# Fitting a minibinder to a phasin's helices

A tyrosine, with its broad ring and polar tip, stands out among the largely nonpolar side chains on one helical surface of our target, a phasin protein from Spirosoma endophyticum. We approach it with an 80-residue minibinder. Every structure and every change in binding here comes from computation, not experiment.

Target sequence: MDTTLNSIHMKNVRVGNHPFMDQSLIAKINSANVALQQLQPINGPTALIVSYVQIKTFCLDLLQANPDNPSFIQAFDMLNEANWKIASPMLDFYESKRVKSYQEAFSQLKATTQAAVTVLTQ

Starting binder: MKDYLKILESFSDSEKDQLIEFASSLIKKLIERLKKDKAKREKLKKLFKEAENVKDLHEKAERFLEILEEADEEFIKELQ

Co-folded model of the target and the binder:
């Protein structure tokens, strides 16, 4: 096993910021976001939730590969804070039949997801 | 229904785990809040218990999504 300092130093510098791996994940995120942005309230919250979870998980993968990247931290935090935006309107619907709250939350989750994806590519 | 089930086929185990965690938390909250529709509440409870016992991760994720779809129906009806 070769443990020379130069080899170890080069690997450590490159592990946290590998351009090809990051580009592959960013491409997956962009593709998933295109699909999410085509969803409408008539498609139901389940479809939105599946797409949202997929994007959040890809963002977590980016953050885990690049834990000090401020854009990836910010994007994941934005998505994490949005976690309940669709759940609360579903609960309110069962209590008060507030269709407008659902439509607004649907739109807001889509907008937050787009903003997070934009942050990733800045 | 479709299109999201096709997306689920491409999910990693990590994605399925996170989906199950989110969906189970949401379903528990929906069950707690259903007071006027006892039949729907008991149906969701039964489906939730059955989904918890599924061993296969992919099938478990599908079961939880089916429960959410059941809860979604009134939202979709009101939009039409």
């Amino acid at each position: 096993m070769d443990t020379t300092l130069n080899s170890i130093h080069m690997k450590n510098v490159r592990v946290g910021n590998h351009p090809f791996m990051d580009q592959s994940l960013i491409a997956k995120i962009n593709s998933a976001n295109v699909a999410l942005q085509q969803l409408q309230p008539i498609n139901g919250p389940t479809a939105l939730i599946v797409s949202y979870v997929q994007i959040k998980t890809f963002c977590l993968d980016l953050l885990q590969a690049n834990p000090d990247n401020p854009s990836f931290i910010q994007a994941f935090d934005m998505l994490n804070e949005a976690n309940w935006k669709i759940a609360s309107p579903m609960l309110d619907f069962y209590e008060s039949k507030r269709v407008k709250s659902y439509q607004e939350a649907f739109s807001q989750l889509k907008a937050t997801t787009q903003a997070a994806v934009t942050v990733l590519t800045q | 229904m479709k299109d999201y089930l096709k997306i689920l086929e491409s999910f990693s185990d990590s994605e399925k785990d996170q989906l199950i965690e989110f969906a189970s938390s949401l379903i528990k909250k929906l069950i707690e809040r259903l007071k006027k529709d006892k039949a729907k509440r008991e149906k969701l409870k039964k489906l939730f218990k059955e989904a918890e016992n599924v061993k296969d991760l992919h099938e478990k994720a599908e079961r939880f999504l089916e429960i959410l779809e059941e809860a979604d129906e009134e939202f979709i009806k009101e939009l039409q």

The binder initially meets the target mainly through helices 2 and 4. Each round mutates the working design, the best so far. Mutations always belong to the binder, and their contact partners to the target.

## Round 1: F22S, R33G, F75M

What are these mutations likely to do to binding? Likely diminish it greatly, with no reliable pose.

In helix 2, Phe22 packs against target Ile49 and Asn83, while Arg33 forms a salt bridge with Glu95. Helix 4's Phe75 meets Met90, Phe93, Tyr94 and Tyr102. Removing both rings and the charge probably strips away too much. The starting design stays.

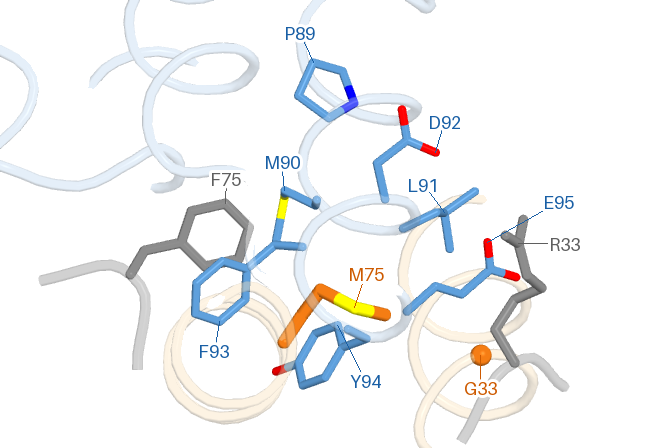
F75M and R33G on the earlier pose near target Met90, Tyr94 and Glu95, with old side chains gray, new ones orange and target residues blue. The close-ups each come from a single predicted structure, whose polar contacts are dashed; a bond that most other predictions lack is treated as absent in the text.

## Round 2: F11L, E15D, S25L

Which way does predicted binding move? Downward, so we keep the working design.

Loop residue 11 trades target Val50 and Gln54 for Val53 and Thr57. In helix 2, the shorter Asp15 hydrogen-bonds to Thr57 but loses Phe58, and Leu25 only grazes Trp84. Binder Leu19 also lets go of Val53, so lost packing may outweigh the gains.

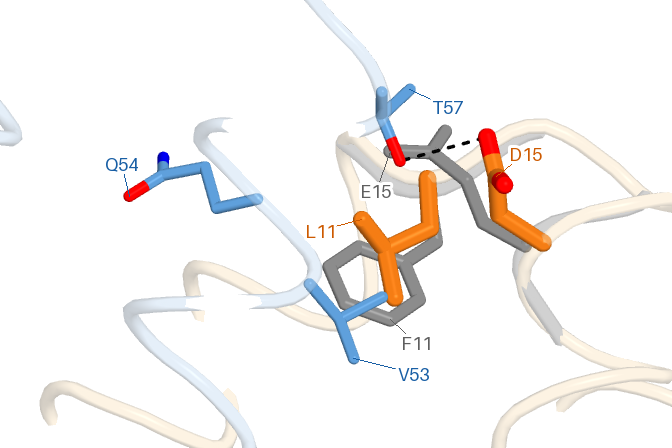
E15D and F11L near target Val53, Gln54 and Thr57, with the old binder overlaid.

## Round 3: Q18E, L68F, I76L

Do these weaken the modelled interaction? Yes, severely, and the placement becomes uncertain.

Binder Gln18 and Ile76 have only glancing contacts, while helix 4's Leu68 rests on target Thr46. A ring might crowd that spot, but we cannot single it out.

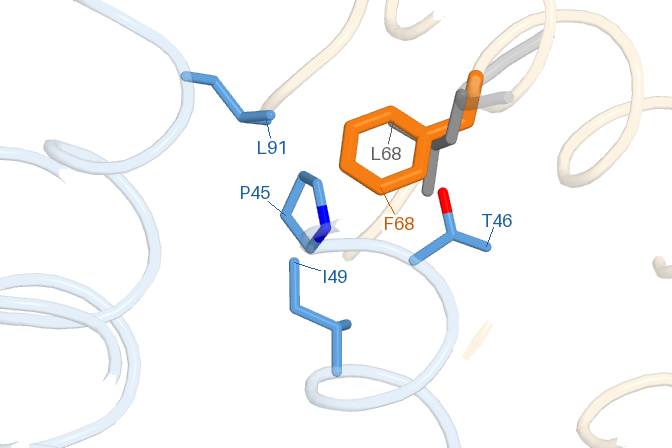
L68F near target Pro45, Thr46 and Ile49.

## Round 4: E15D, L19M, D72E

How should this variant rank in predicted binding? Far below the working design, without a dependable pose.

Binder Glu15 packs on target Thr57 and Phe58, and Leu19 on Val53. Helix 4's Asp72 hydrogen-bonds to Thr46, including its backbone, an arrangement that a longer acid may fit poorly.

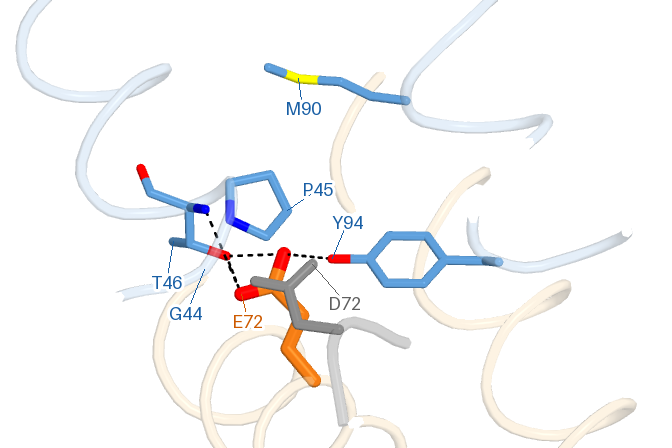
D72E near target Gly44, Pro45 and Thr46.

## Round 5: L19F, E78N, L79M

What is the likely effect on binding? A large loss.

Binder residue 19 moves from target Val53 to Ile49. On helix 4, Asn78 meets Lys97 instead of Phe93 and Val99, while Met79 swaps Gln103 for Val99. Helix 2 also loses contacts with Ala87, Trp84 and Tyr94, suggesting a poorer overall fit.

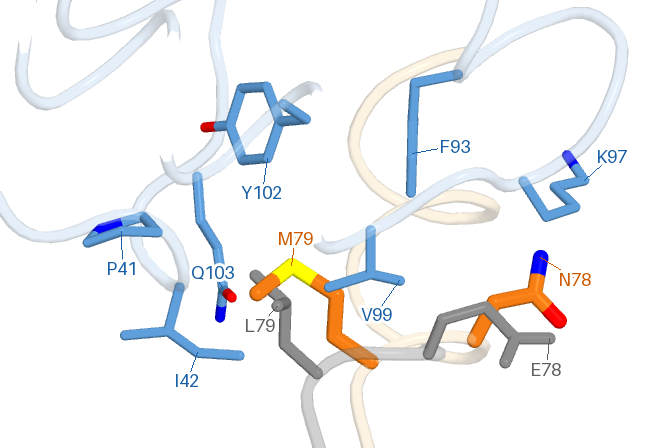
L79M and E78N near target Ile42, Lys97, Val99 and Tyr102.

## Round 6: L26F, K55E, D72T

In which direction is binding predicted to change? Upward, and all three mutations enter the working design.

Helix 2's Phe26 keeps leucine's partners, target Ala87 and Met90, but offers a broader surface. Thr72 gives up aspartate's hydrogen bonds to Thr46, retains Pro45 and adds Met90, while binder Glu69 takes over bonding to Thr46. Loop residue 55 makes no lasting contact before or after. Better nonpolar packing is a plausible cause, though no mutation is isolated.

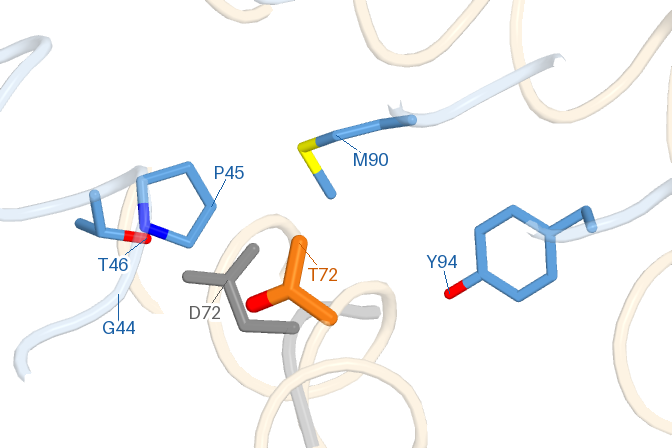
D72T near target Pro45, Thr46 and Met90.

## Round 7: Q18F, F22L, K29F

Is the interaction expected to weaken? Yes, greatly, with no trustworthy pose.

All three sit in helix 2. Gln18 brushes target Val53 and Thr57, Phe22 contacts Ile49, Tyr52, Val53 and Asn83, and Lys29 leans on Trp84. The mutations redistribute aromatic bulk, but these contacts do not reveal what causes the loss.

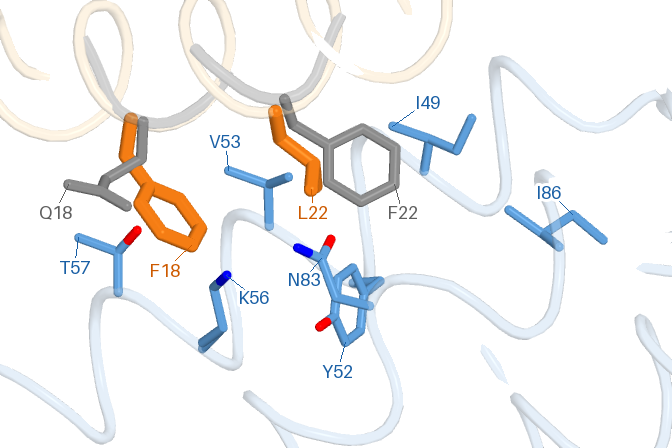
F22L and Q18F on the earlier pose near target Ile49, Tyr52, Val53 and Thr57.

## Round 8: S14T, K29F, I76L

Where does the prediction place this variant? Far below the working design, its position unresolved.

Binder Ser14 skims target Thr57, Lys29 meets Trp84, and Ile76 now packs against Ile42, Gly44 and Pro45. Leucine branches differently and may suit that patch less well. Both I76L variants fare badly, though each carries other changes.

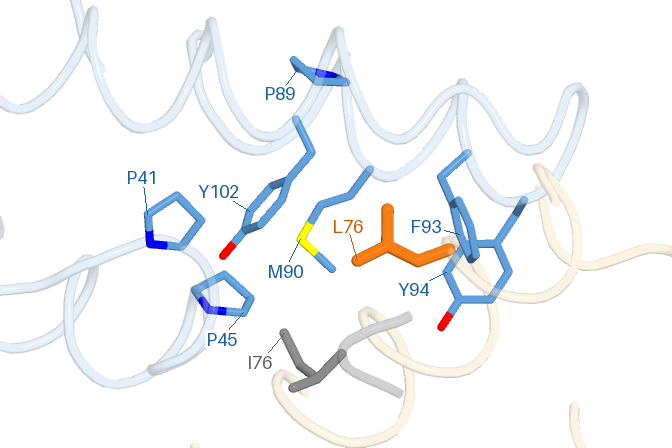
I76L on the earlier pose near target Pro41, Pro45 and Tyr102.

## Round 9: L34F, L65M, E74Q

What are these likely to do to binding? Likely reduce it sharply, and no clear pose emerges.

Loop residue Leu34 touches target Tyr94. In helix 4, Leu65 covers Thr46 and Val50, and Glu74 pairs with Lys97. Neutral glutamine cannot keep that salt bridge, which may compound the reshaping of both leucines.

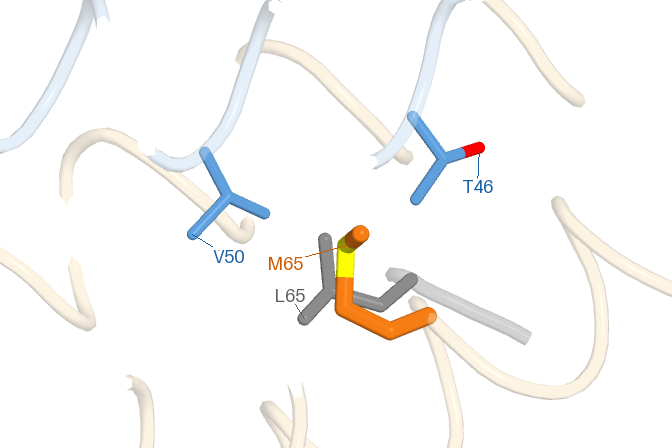
L65M near target Thr46 and Val50.

## Round 10: F22Q, K29M, K36N

Which way does computed binding go? Steeply downward, with no settled placement.

Polar glutamine is probably a poor substitute for binder Phe22 against target Ile49, Tyr52 and Val53. Methionine also removes the charge beside Trp84, while loop residue Lys36 has no stable contact to lose.

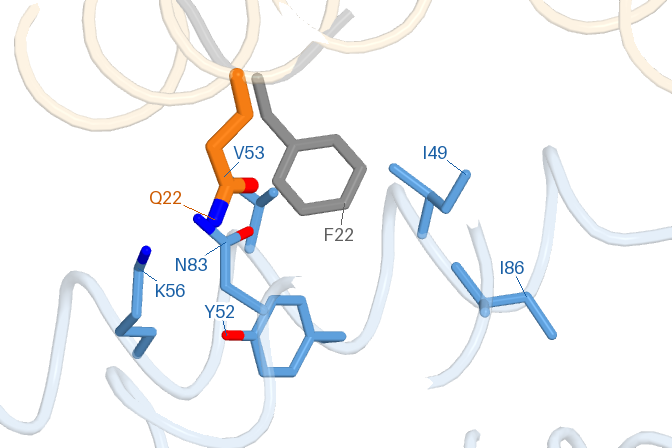
F22Q on the earlier pose near target Ile49, Tyr52 and Val53.

## Round 11: E15L, L19Y, R33E

Does the predicted interaction weaken? Yes, heavily, and the pose is in doubt.

Along helix 2, Glu15 meets target Thr57 and Phe58, Leu19 meets Val50 and Val53, and Arg33 meets Leu91 and Glu95. Tyrosine may crowd the valines, and Glu33 could repel Glu95.

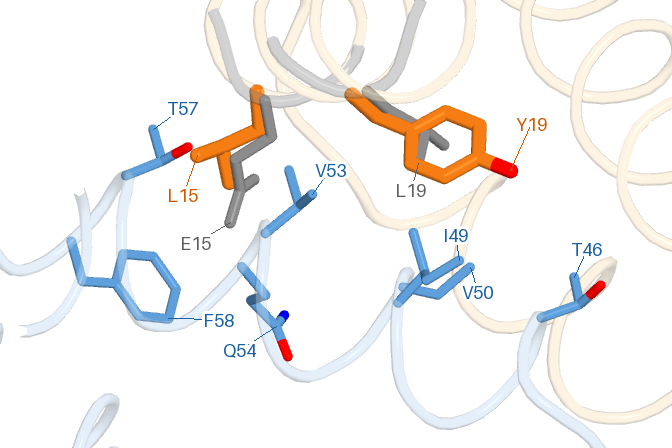
E15L and L19Y on the earlier pose near target Val50, Val53 and Thr57.

## Round 12: E15W, S25D, K29E

How does this variant rank in modelled binding? Below the working design.

Binder Trp15 keeps target Thr57 but exchanges Phe58 for Gln54. Asp25 loses serine's light touch on Trp84, and residue 29 moves from Trp84 to Leu91. Thr72 gains a hydrogen bond to Thr46, apparently too little to offset losses that include Ile7's packing on Val50.

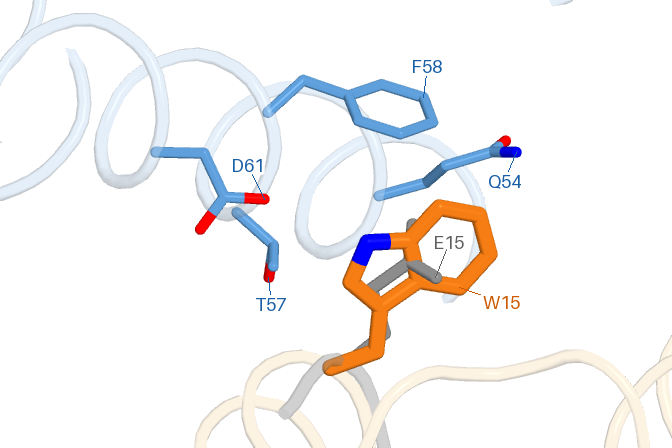
E15W near target Gln54, Thr57 and Phe58.

## Round 13: F22I, E69L, T72K

What is likely to happen to binding? It likely falls a long way, leaving no convincing pose.

Leucine cannot reproduce binder Glu69's hydrogen bond to target Thr46, and lysine brings a long, charged chain to Thr72's place against Pro45 and Met90. Isoleucine also reshapes position 22 beside Ile49. Any of these could contribute.

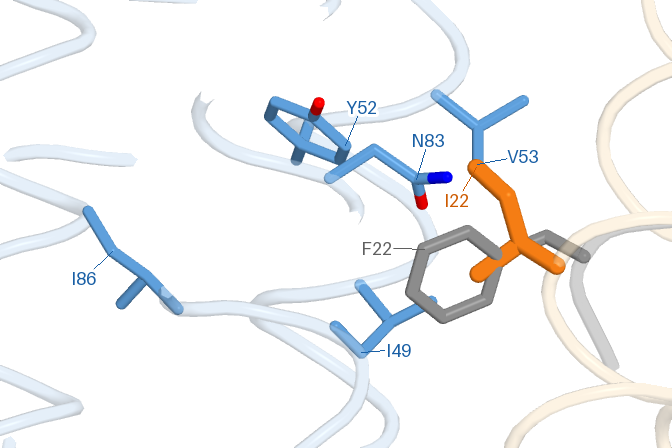
F22I near target Ile49, Tyr52 and Asn83.

## Round 14: I7S, F11T, F22Y

What direction does predicted binding take? Sharply downward, and the binder shifts.

Helix 1's Ile7 and the loop's Phe11 both cover target Val50, whereas their small polar replacements hold no steady contact. Tyr22 retains only Val53, losing Ile49, Tyr52 and Asn83. Reduced hydrophobic coverage probably explains the drop.

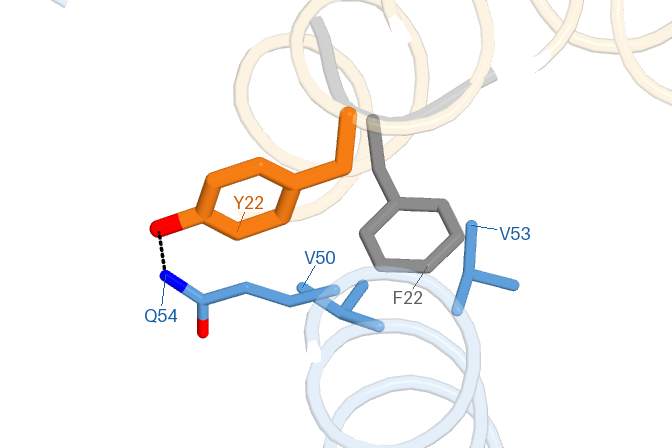
F22Y near target Val50, Val53 and Gln54, with the old binder overlaid.

## Round 15: F22L, K29F, E62V

Do these weaken the modelled interaction? No, it tightens, and all three are carried forward.

The binder shifts. Leu22 keeps target Ile49, Tyr52 and Asn83 but releases Val53. Phe29 leaves lysine's old partner, Trp84, for Val99, Lys100, Ser101, Tyr102 and Ala105. Binder Phe26 now nestles among Pro45, Ile49, Tyr102, Ala105, Phe106 and Leu109, a hydrophobic patch well suited to a ring.

Compare round 7, where F22L and K29F fare badly alongside Q18F. Keeping Gln18, adding Val62, or both must make the difference. Helix 4's residue 62 has no steady target contact before or after, so the contacts do not explain its role.

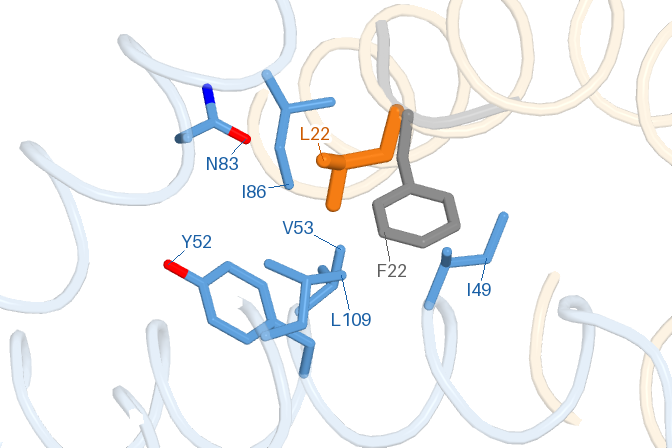
F22L near target Ile49, Tyr52 and Asn83, with the old binder overlaid.

## Round 16: Y4K, L30A, E69R

Where does this variant rank in predicted binding? Far below the working design, with no secure pose.

Helix 1's Tyr4 covers target Thr46, Ala47 and Val50, Leu30 packs on Tyr102, and Glu69 hydrogen-bonds to Thr46. Trading a ring for a charge, trimming the leucine and reversing the acid's charge probably disturb several supports together.

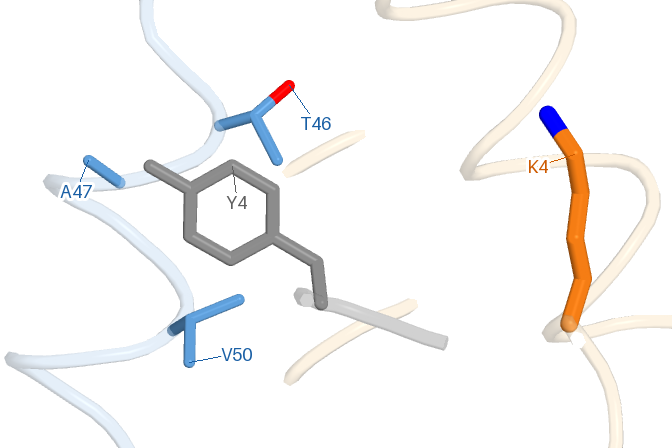
Y4K on the earlier pose near target Thr46, Ala47 and Val50.

## Round 17: Q18S, E32K, L68F

What are these likely to do to binding? Likely cut it drastically, leaving the placement uncertain.

Serine may be too short to reach target Lys56 as binder Gln18 does, and Glu32 has no persistent partner. Leu68 now packs on Pro45. As in round 3, a ring there accompanies a large loss, consistent with crowding.

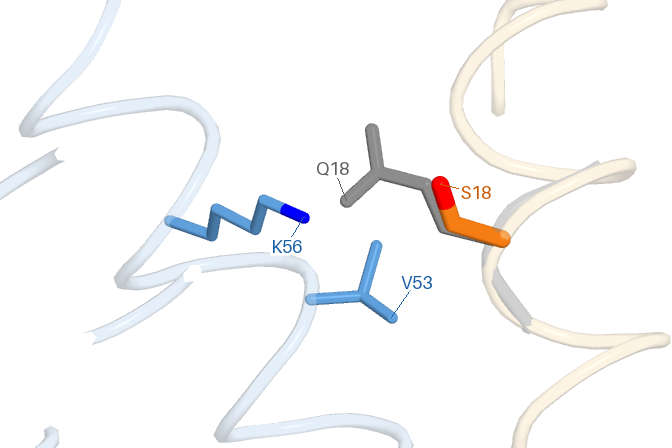
Q18S on the earlier pose near target Val53 and Lys56.

## Round 18: F11S, S25F, F26L

Which way does predicted binding move? Neither way appreciably, so the working design stays.

The binder shifts again. Ser11 loses target Val53 and Gln54, while Phe25 packs on Ser88 where serine grazed Ile86 and Ala87. Leu26 keeps Ile49 but leaves the Tyr102 patch for Ala87, Ser88 and Leu91, which binder Phe29 also reaches. This alternative packing may compensate for the losses.

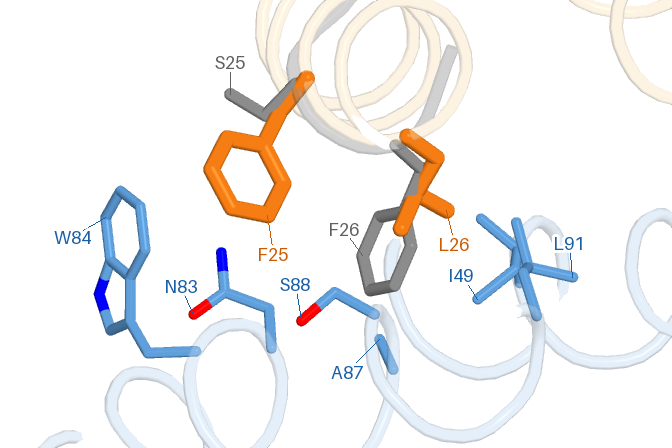
F26L and S25F near target Ile49, Ala87, Ser88 and Leu91, with the old binder overlaid.

## What this target wants

The best design comes from round 15 and carries F22L, L26F, K29F, K55E, E62V and D72T. It is predicted to bind far better than the start, with a confidently modelled interface.

Final binder: MKDYLKILESFSDSEKDQLIELASSFIKFLIERLKKDKAKREKLKKLFKEAENVEDLHEKAVRFLEILEEATEEFIKELQ

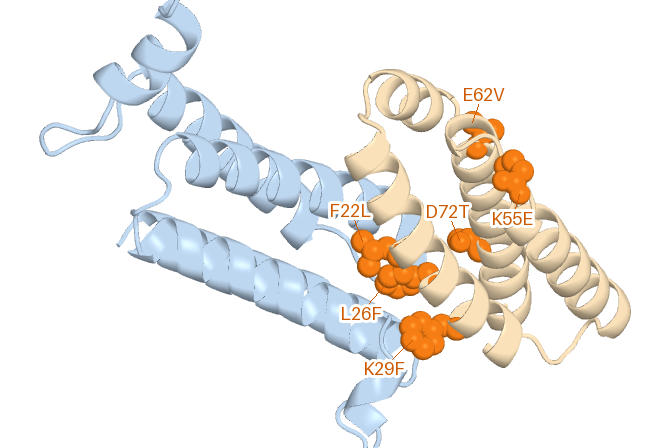
The final complex, with the target pale blue, the binder pale orange and side chains that differ from the start as orange spheres.

The predictions favor hydrophobic coverage around target Tyr102 and Ile49, supplied by the binder's Phe26 and Phe29, with leucines at 19, 22 and 30 and Phe75 alongside. Binder Tyr4, Ile7 and Phe11 extend that coverage to target Val50 and Val53, while Leu68, Thr72 and Ile76 fit the Ile42 and Pro45 region. Polar binder residues complete the interface: Glu69, Glu15 and Glu21 hydrogen-bond to target Thr46, Thr57 and Asn83, respectively, and Gln18 rests against Lys56.

They disfavor variants with polar groups at binder position 22, rings at 19 or 68, leucine at 76, or no acid at 69. Because mutations come in groups, these are tendencies. Even Phe11 and Phe26 can be replaced at little predicted cost when Phe25 arrives and the pose shifts, so judge each side chain together with its neighbors.